Fitting an Antibody to a TfoX N-terminal Domain

The site on this TfoX N-terminal domain-containing protein posed a problem of mixed chemistry. Flexible methionines and aromatic tyrosines lay among charged side chains and exposed backbone, so a binder had to cover greasy surface while satisfying the polar groups around it. The binder was an antibody Fv, numbered here sequentially along each chain. All structures, and all effects on binding, were computed rather than measured.

Target sequence: MATSKEGKDFILEQTSLLDCVTARPMMGEYLLYNDGLLFGGIYDERLLVKIVPENEKYNMEEVIPYKGAKPMYHLEETWNRELVRDIILDTCKGLPINTKK

Starting design: VH: EVQLVESGAEVKKPGSSVKVSCKASGYTYDVDIAHWVRQAPGQGLEWMGGINVNEGSTYYAQKFQGRVTITADESTSTAYMELSSLRSEDTAVYYCARTRPKEGYGKLVWGQGTTVTVSS VL: QSALTQPASVSGSLGQSVTISCTGTSSDFGRSNSVSWYQQHPGKAPNLMIYEDIRASGVSNRFSGSKSGNTASLTISGLQAEDEADYYCSSFISMLDLVFGGGTKLTVL

In silico complex, binder last:
């Protein structure tokens, strides 16, 4: 399972209502950051976000990003850029502000 | 700037187990993936499995399923690979290869390799 | 489970160019941006040459990588004696699933 550069570019375009979303390639997939905060990724061409209480209201499907991983939410409606923005912002609200290791 | 140090060479008898460690220094980042790759004398590189050090998630090559166990200690940035029921064809150099901090690419850092010799 | 196919050997004369192919059998490889190339001299660990089609730091511009569909290629121009080594392609099929090609022995004539 992998994510093409074209798939990554398309998904990044759907985040355009946010100014600071970036993607980093990672082992055939992409990690996604909003203003430096890791909130999700692109796995097998799918936009996935971390599960937090703040994003449960969107009723997204739980999926496993890769075998053995913790579940994430699949943001399926990528064509709806306002929804994409709202989900990403709510996801970030539920995450620690400092993601250093 | 990231360094990986693998544990020392081992000589083992058939039927026993070996556990190789891979400690990273200088790591500070969100996602730490370690892969174990071996190479028998005169042979190619053979992937054994991987682990997400932060979460403990693992995935093993089918050939090694049931004999290999990969674990990690996130607090010391150390990954481990244990191979059980050793036989002579398990004689090889065992490498760990891990993600580089802050780059987020598939650019791996490799350990020096651990020679494991299985002899009767 | 995915395998990558490389020729067992290639050869070229000093100063010439060679290309080493790496062919995957699944659509996952064809979509992947994660193809890497390693050089290995006898008795040494693999040395990263190309990652995700980018030359690793310190690697000569004589080395270049490309990928189209299910085939990745490593091209070495201006062959030198020290280029004689084994070369491996690899790909991340997923975060925890790494595959290697069988390796190609390059002989410099």
């Amino acid at each position: 399972m992998a994510t093409s550069k074209e798939g990554k570019d398309f998904i990044l375009e759907q985040t355009s209502l946010l100014d600071c979303v970036t993607a980093r390639p990672m082992m055939g997939e992409y990690l996604l950051y909003n203003d430096g905060l890791l909130f999700g990724g692109i796995y097998d061409e799918r936009l996935l976000v971390k599960i937090v209480p703040e994003n449960e209201k969107y009723n997204m499907e739980e999926v496993i990003p890769y075998k053995g991983a913790k579940p994430m939410y699949h943001l399926e409606e990528t064509w709806n850029r306002e929804l994409v923005r709202d989900i990403i912002l709510d996801t970030c609200k539920g995450l620690p502000i400092n993601t250093k290791k | 700037e990231v360094q990986l140090v693998e544990s020392g060479a081992e000589v083992k008898k058939p039927g026993s187990s070996v556990k190789v460690s891979c400690k990273a220094s200088g790591y500070t980042y969100d996602v730490d993936i370690a892969h174990w790759v071996r190479q028998a004398p005169g042979q190619g590189l053979e992937w054994m499995g991987g682990i997400n050090v932060n979460e403990g998630s693992t995935y093993y090559a089918q050939k090694f399923q049931g004999r290999v166990t990969i674990t990690a200690d996130e607090s010391t940035s150390t990954a481990y690979m244990e191979l059980s029921s050793l036989r002579s064809e398990d004689t090889a150099v065992y490498y760990c290869a891990r993600t580089r901090p802050k780059e987020g690419y598939g650019k791996l850092v490799w350990g020096q390799g651990t020679t494991v010799t299985v002899s009767s | 489970q995915s395998a990558l196919t490389q020729p067992a050997s290639v050869s070229g004369s000093l100063g010439q160019s060679v290309t080493i192919s790496c062919t995957g059998t699944s659509s996952d490889f064809g979509r992947s941006n994660s193809v890497s190339w390693y050089q290995q001299h006898p008795g040494k660990a693999p040395n990263l040459m190309i990652y995700e089609d980018i030359r690793a730091s310190g690697v000569s511009n004589r080395f270049s990588g490309s990928k189209s569909g299910n085939t990745a290629s490593l091209t070495i121009s201006g062959l030198q004696a020290e280029d004689e080594a084994d070369y491996y392609c690899s790909s991340f099929i997923s975060m925890l699933d790494l595959v290697f090609g069988g390796g190609t022995k390059l002989t410099v004539l």

At the start, heavy V31, I33, H35 and T99 and light F92 and M95 gathered around target M26 and M27. Light R31 formed salt bridges with target D44 and E45. Each mutant was made from, and compared with, the best design so far, called the incumbent.

The first mutant combined heavy G104P/light F92Y. The glycine had shared a backbone hydrogen bond with target M26, and the phenylalanine had rested against target M27. Predicted affinity was lower, and both edits were dropped. The tyrosine still met target M27, but the proline made no lasting contact and the binder shifted. Proline restricts the backbone and lacks an amide hydrogen, which made it a plausible cause, although the edits were not separated.

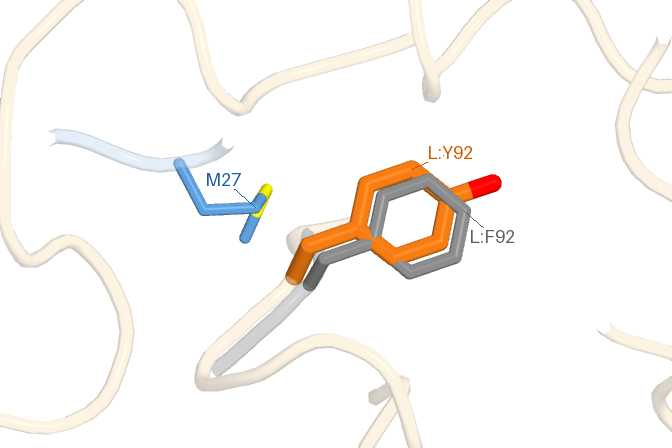
Light F92Y beside target M27, with the old binder laid onto the new pose, the old side chain gray, the new one orange and the target blue. In every panel, a dashed line is a polar contact in that particular model; some don't hold up in repeat predictions, and the text doesn't count them.

Light M95F changed a CDR-L3 residue that touched target M26, M27, Y43 and Y66. Predicted affinity was about the same, so the incumbent stayed. The ring also reached target E29, but light N33 and S94 lost their hydrogen bonds to the target, perhaps cancelling the gain.

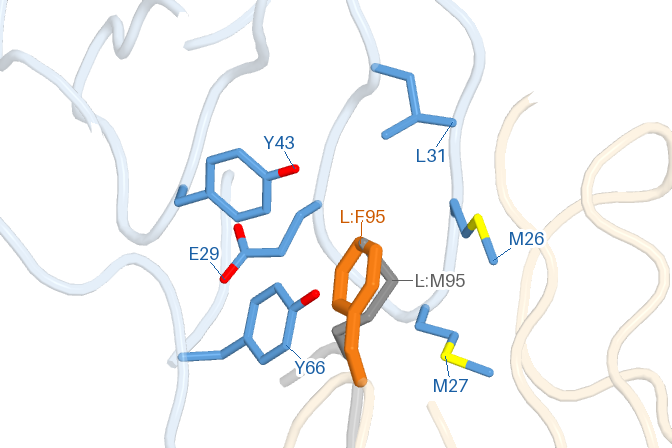
Light M95F among target M26, M27, E29, L31, Y43 and Y66.

Light S34L replaced a CDR-L1 serine that grazed target M27 and G28. The edit was predicted to be harmless but no improvement, and was not kept. Leucine settled against target M27, while the pose moved and heavy I33 lost that same methionine. One hydrophobic contact seemed to have been traded for another.

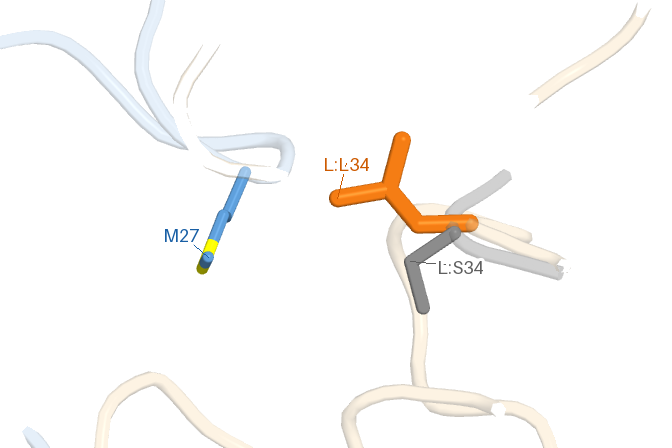
Light S34L beside target M27, with the old binder laid onto the new pose.

Light F29I altered a CDR-L1 residue with no persistent target contact. Predicted affinity was higher, and this mutant became the incumbent. Isoleucine made no lasting contact either. Elsewhere, heavy D30 gained a salt bridge with target R24 and light S32 met target S4, while light R31 and N33 gave up some contacts. The effect was probably indirect, through the way the loop sat.

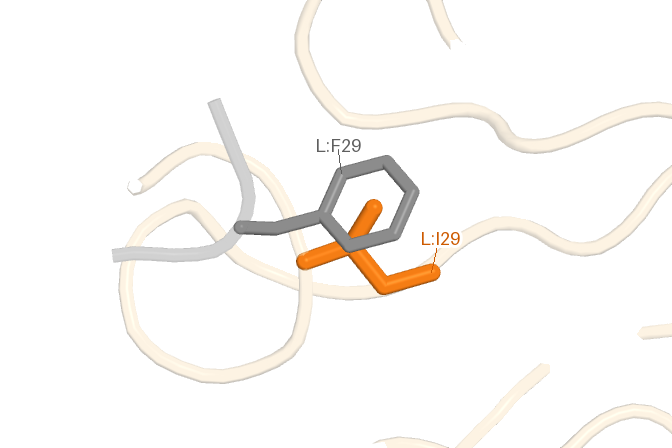
Light F29I, with no target residue near enough to draw.

Light M95F was then made in this new background, where the methionine still touched target M26, M27, Y43 and Y66. This time it was predicted to be helpful and was carried forward. Phenylalanine kept those partners and added target E29 and L31, and light L96 reached target G68. The broad ring probably filled this largely hydrophobic patch better, now without losses elsewhere. Its value had depended on the residue at light 29.

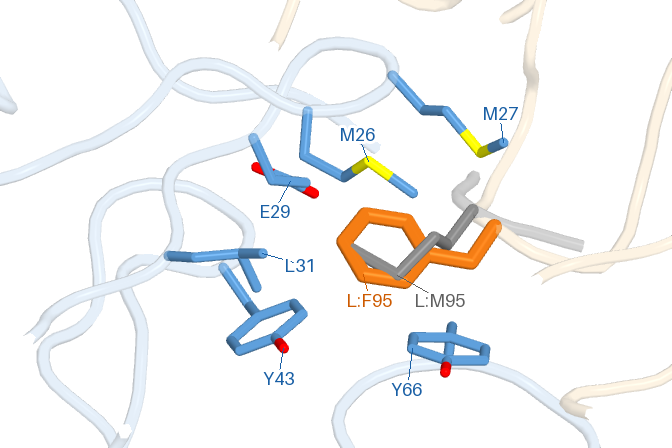
Light M95F with target M26, M27, E29, L31, Y43 and Y66 around it.

Heavy Y27E/Y105V replaced two tyrosines, the first without a stable target contact and the second by now only brushing target P25. Predicted affinity fell, and the pair was discarded. Valine lay against target P25, the glutamate skimmed target K101, and heavy E74 paired with target K100. However, heavy S57 lost its hydrogen bond to the backbone of target G68. That loss may have outweighed the additions, but neither edit could be blamed alone.

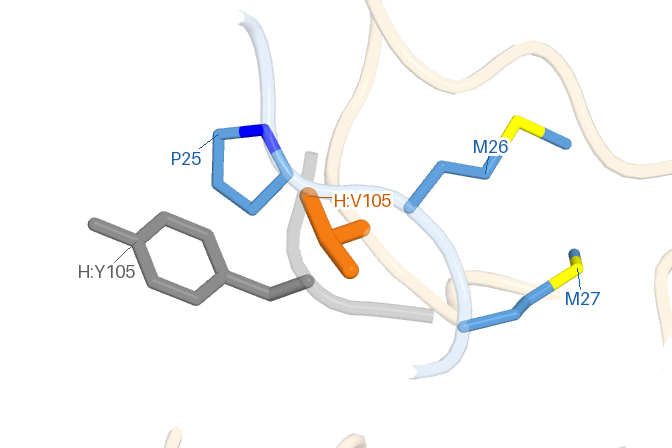
Heavy Y105V near target P25, M26 and M27.

Light L96F enlarged a leucine that lay against target Y66 and G68. It was predicted to be very harmful. The mutant could not be placed reliably on the target, so there were no new contacts to inspect. A rigid ring may have been too bulky so near the target loop's backbone.

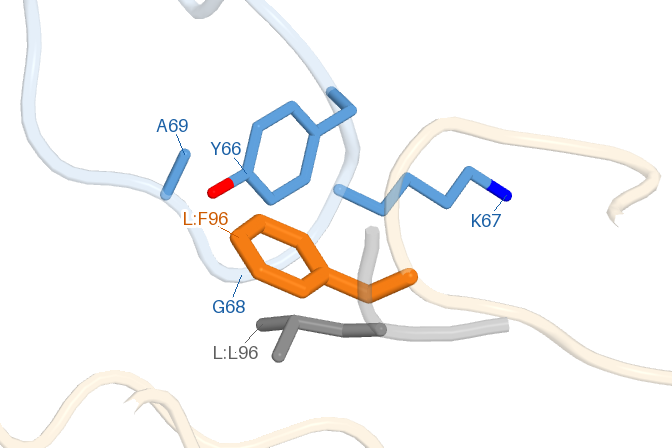
Light L96F laid onto the earlier pose, beside target Y66, K67, G68 and A69.

Heavy K102D/light F95M reversed a charge at the edge of target R24 and removed the ring that touched target M26, M27, E29, L31, Y43 and Y66. Predicted affinity was far lower, and no dependable complex emerged. Methionine at light 95 had supported a defined pose in the otherwise identical light F29I mutant, so suspicion fell on the aspartate. An acid near an arginine might look attractive, and the contacts did not explain the result.

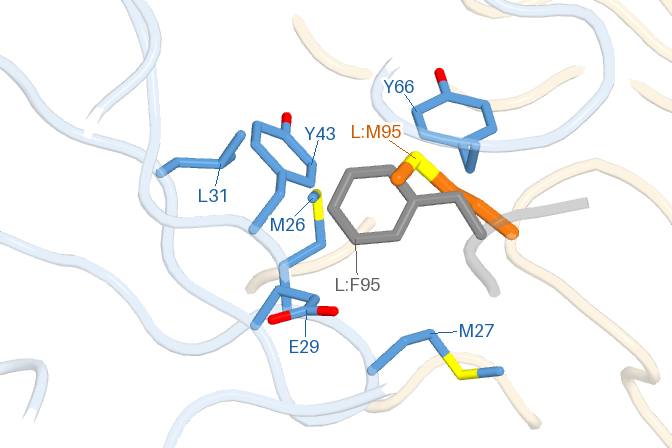
Light F95M with target M26, M27, E29, L31, Y43 and Y66.

Light I93F changed a residue whose backbone was hydrogen-bonded to that of target M1. Predicted affinity dropped steeply, leaving the binder's position uncertain. Although the bond belonged to the backbone, the branched side chain may have helped hold CDR-L3 in the shape needed to make it.

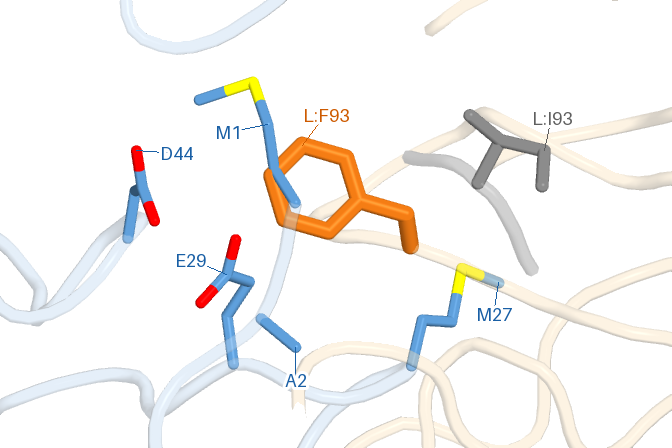
Light I93F laid onto the earlier pose, near target M1, A2, M27, E29 and D44.

Light R31F replaced an arginine that, in this incumbent, only lightly met target M1 and A2. The edit was predicted to be strongly harmful, and gave no trustworthy pose. Such faint contacts did not account for the loss. Since the arginine had earlier paired with target D44 and E45, its charge may have suited this acidic edge.

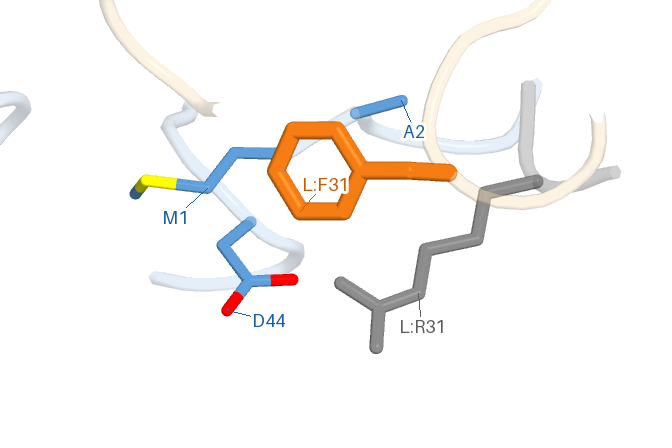
Light R31F laid onto the earlier pose, near target M1, A2 and D44.

Heavy Y27W/light F95W introduced tryptophan both at a position without steady contact and at the one nestled among target M26, L31, Y43 and Y66. Predicted affinity was much lower, with no reliable placement. Tryptophan may have overfilled a space that accepted methionine and phenylalanine, though the heavy edit could also have contributed.

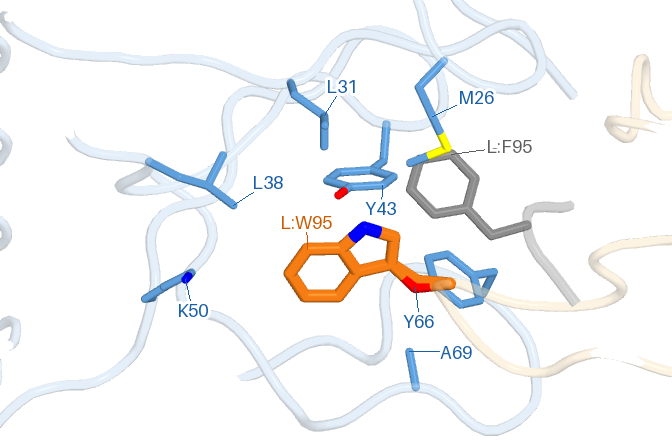
Light F95W among target M26, L31, L38, Y43, K50, Y66 and A69.

Heavy Y27L changed that same CDR-H1 tyrosine alone, where it had no regular target partner. Predicted affinity was essentially unchanged, and the incumbent remained. Leucine found no partner either, suggesting that the interface did not need an aromatic ring there.

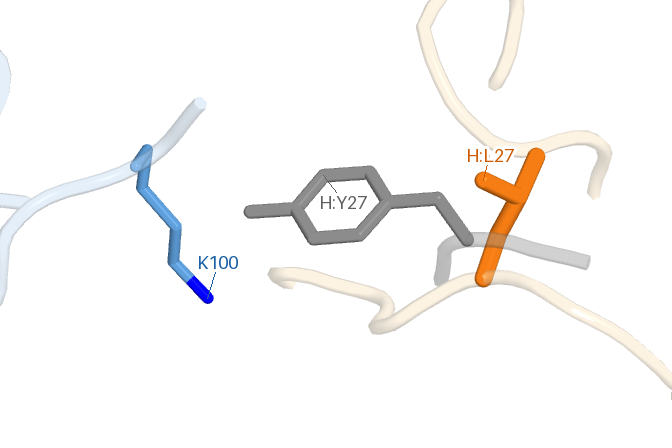
Heavy Y27L near target K100.

Light S94D put a charge in place of a serine lying against target Y66. Predicted affinity was far lower, and the complex could not be modelled with confidence. A carboxylate is costly to strip of water, and probably fitted poorly beside the aromatic ring.

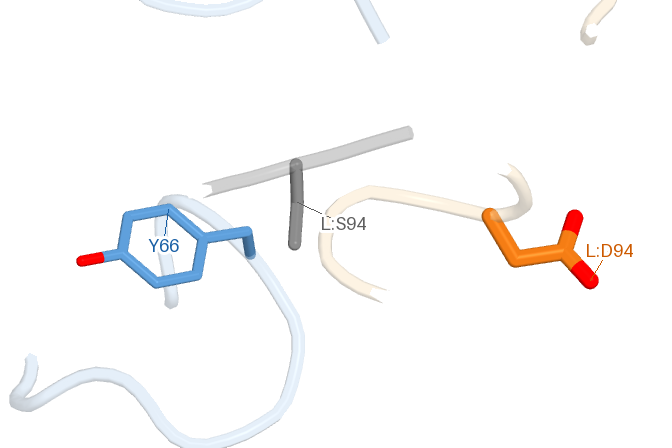
Light S94D laid onto the earlier pose, beside target Y66.

Heavy K107T/light S34L changed a CDR-H3 lysine with no sustained target contact and a serine that now touched target M27. The pair was predicted to be helpful and became the incumbent. Threonine likewise stayed off the target, while leucine lay against target M27, plausibly covering more of the methionine. Because light S34L had been neutral in an earlier background and heavy K107T was never tested alone, the credit belonged to the pair.

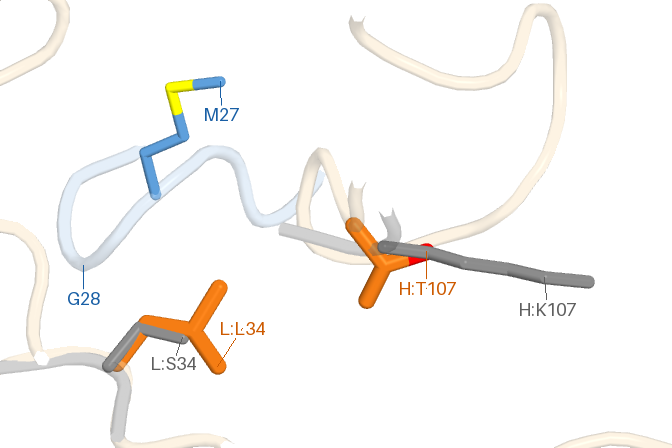
Light S34L and heavy K107T, shown with target M27 and G28.

Light S94G removed the serine side chain that met target Y66. The edit was predicted to be very harmful and was rejected. Glycine only grazed target M1 and M27, light L34 lost target M27, and light F95 lost target L31. Together with the aspartate result, this suggested that a small, neutral side chain both fitted the tyrosine and steadied the loop.

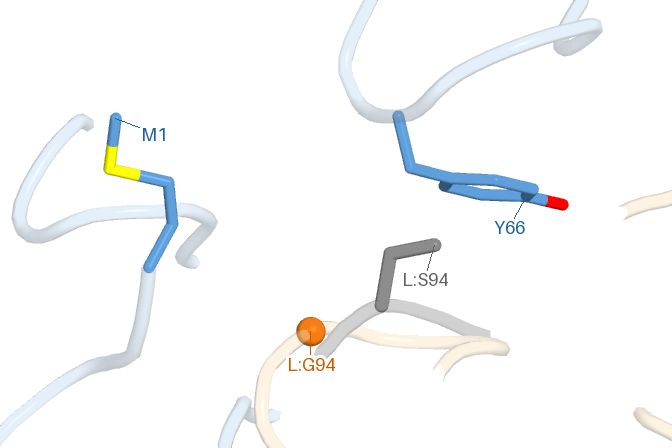
Light S94G with target M1 and Y66.

Heavy G106A added a methyl group where CDR-H3 skimmed target P25, M26 and M27. Predicted affinity was much lower, and the incumbent stood. Alanine still brushed target P25 and M27 but no longer M26. So small a change in contacts hardly explained the loss, and the loop may have needed a backbone conformation that favors glycine.

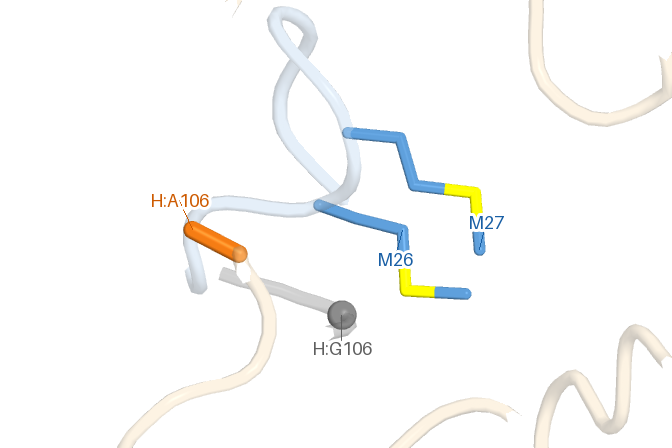
Heavy G106A beside target M26 and M27.

The best design overall carried heavy K107T and light F29I/S34L/M95F. Its predicted affinity was far higher than that of the starting design, and its interface was modelled with confidence.

Final design: VH: EVQLVESGAEVKKPGSSVKVSCKASGYTYDVDIAHWVRQAPGQGLEWMGGINVNEGSTYYAQKFQGRVTITADESTSTAYMELSSLRSEDTAVYYCARTRPKEGYGTLVWGQGTTVTVSS VL: QSALTQPASVSGSLGQSVTISCTGTSSDIGRSNLVSWYQQHPGKAPNLMIYEDIRASGVSNRFSGSKSGNTASLTISGLQAEDEADYYCSSFISFLDLVFGGGTKLTVL

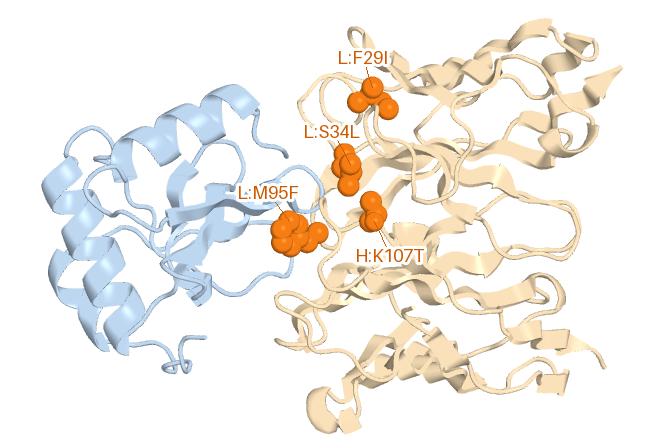
The whole final complex, with the target pale blue, the binder pale orange and the side chains that differ from the start as orange spheres.

The predictions favored a binder that enclosed target M26 and M27 in closely fitting, mostly hydrophobic side chains, supplied by heavy V31, I33 and T99 and light L34, F92 and F95. Phenylalanine at light 95 extended that cover to target L31, Y43 and Y66, and helped once isoleucine occupied light 29. Beside it, the preferred residues were a branched isoleucine at light 93, a small neutral serine at light 94 and a leucine at light 96.

Around this core, the favored design paired heavy D30 with target R24 and light R31 with target D44, and made hydrogen bonds to the backbone of target M1, M27 and G68. The predictions favored keeping lysine at heavy 102 and glycine at heavy 106, and less certainly glycine at heavy 104. They argued against phenylalanine at light 31, 93 or 96, against an acid or a missing side chain at light 94, and possibly against a ring as large as tryptophan at light 95.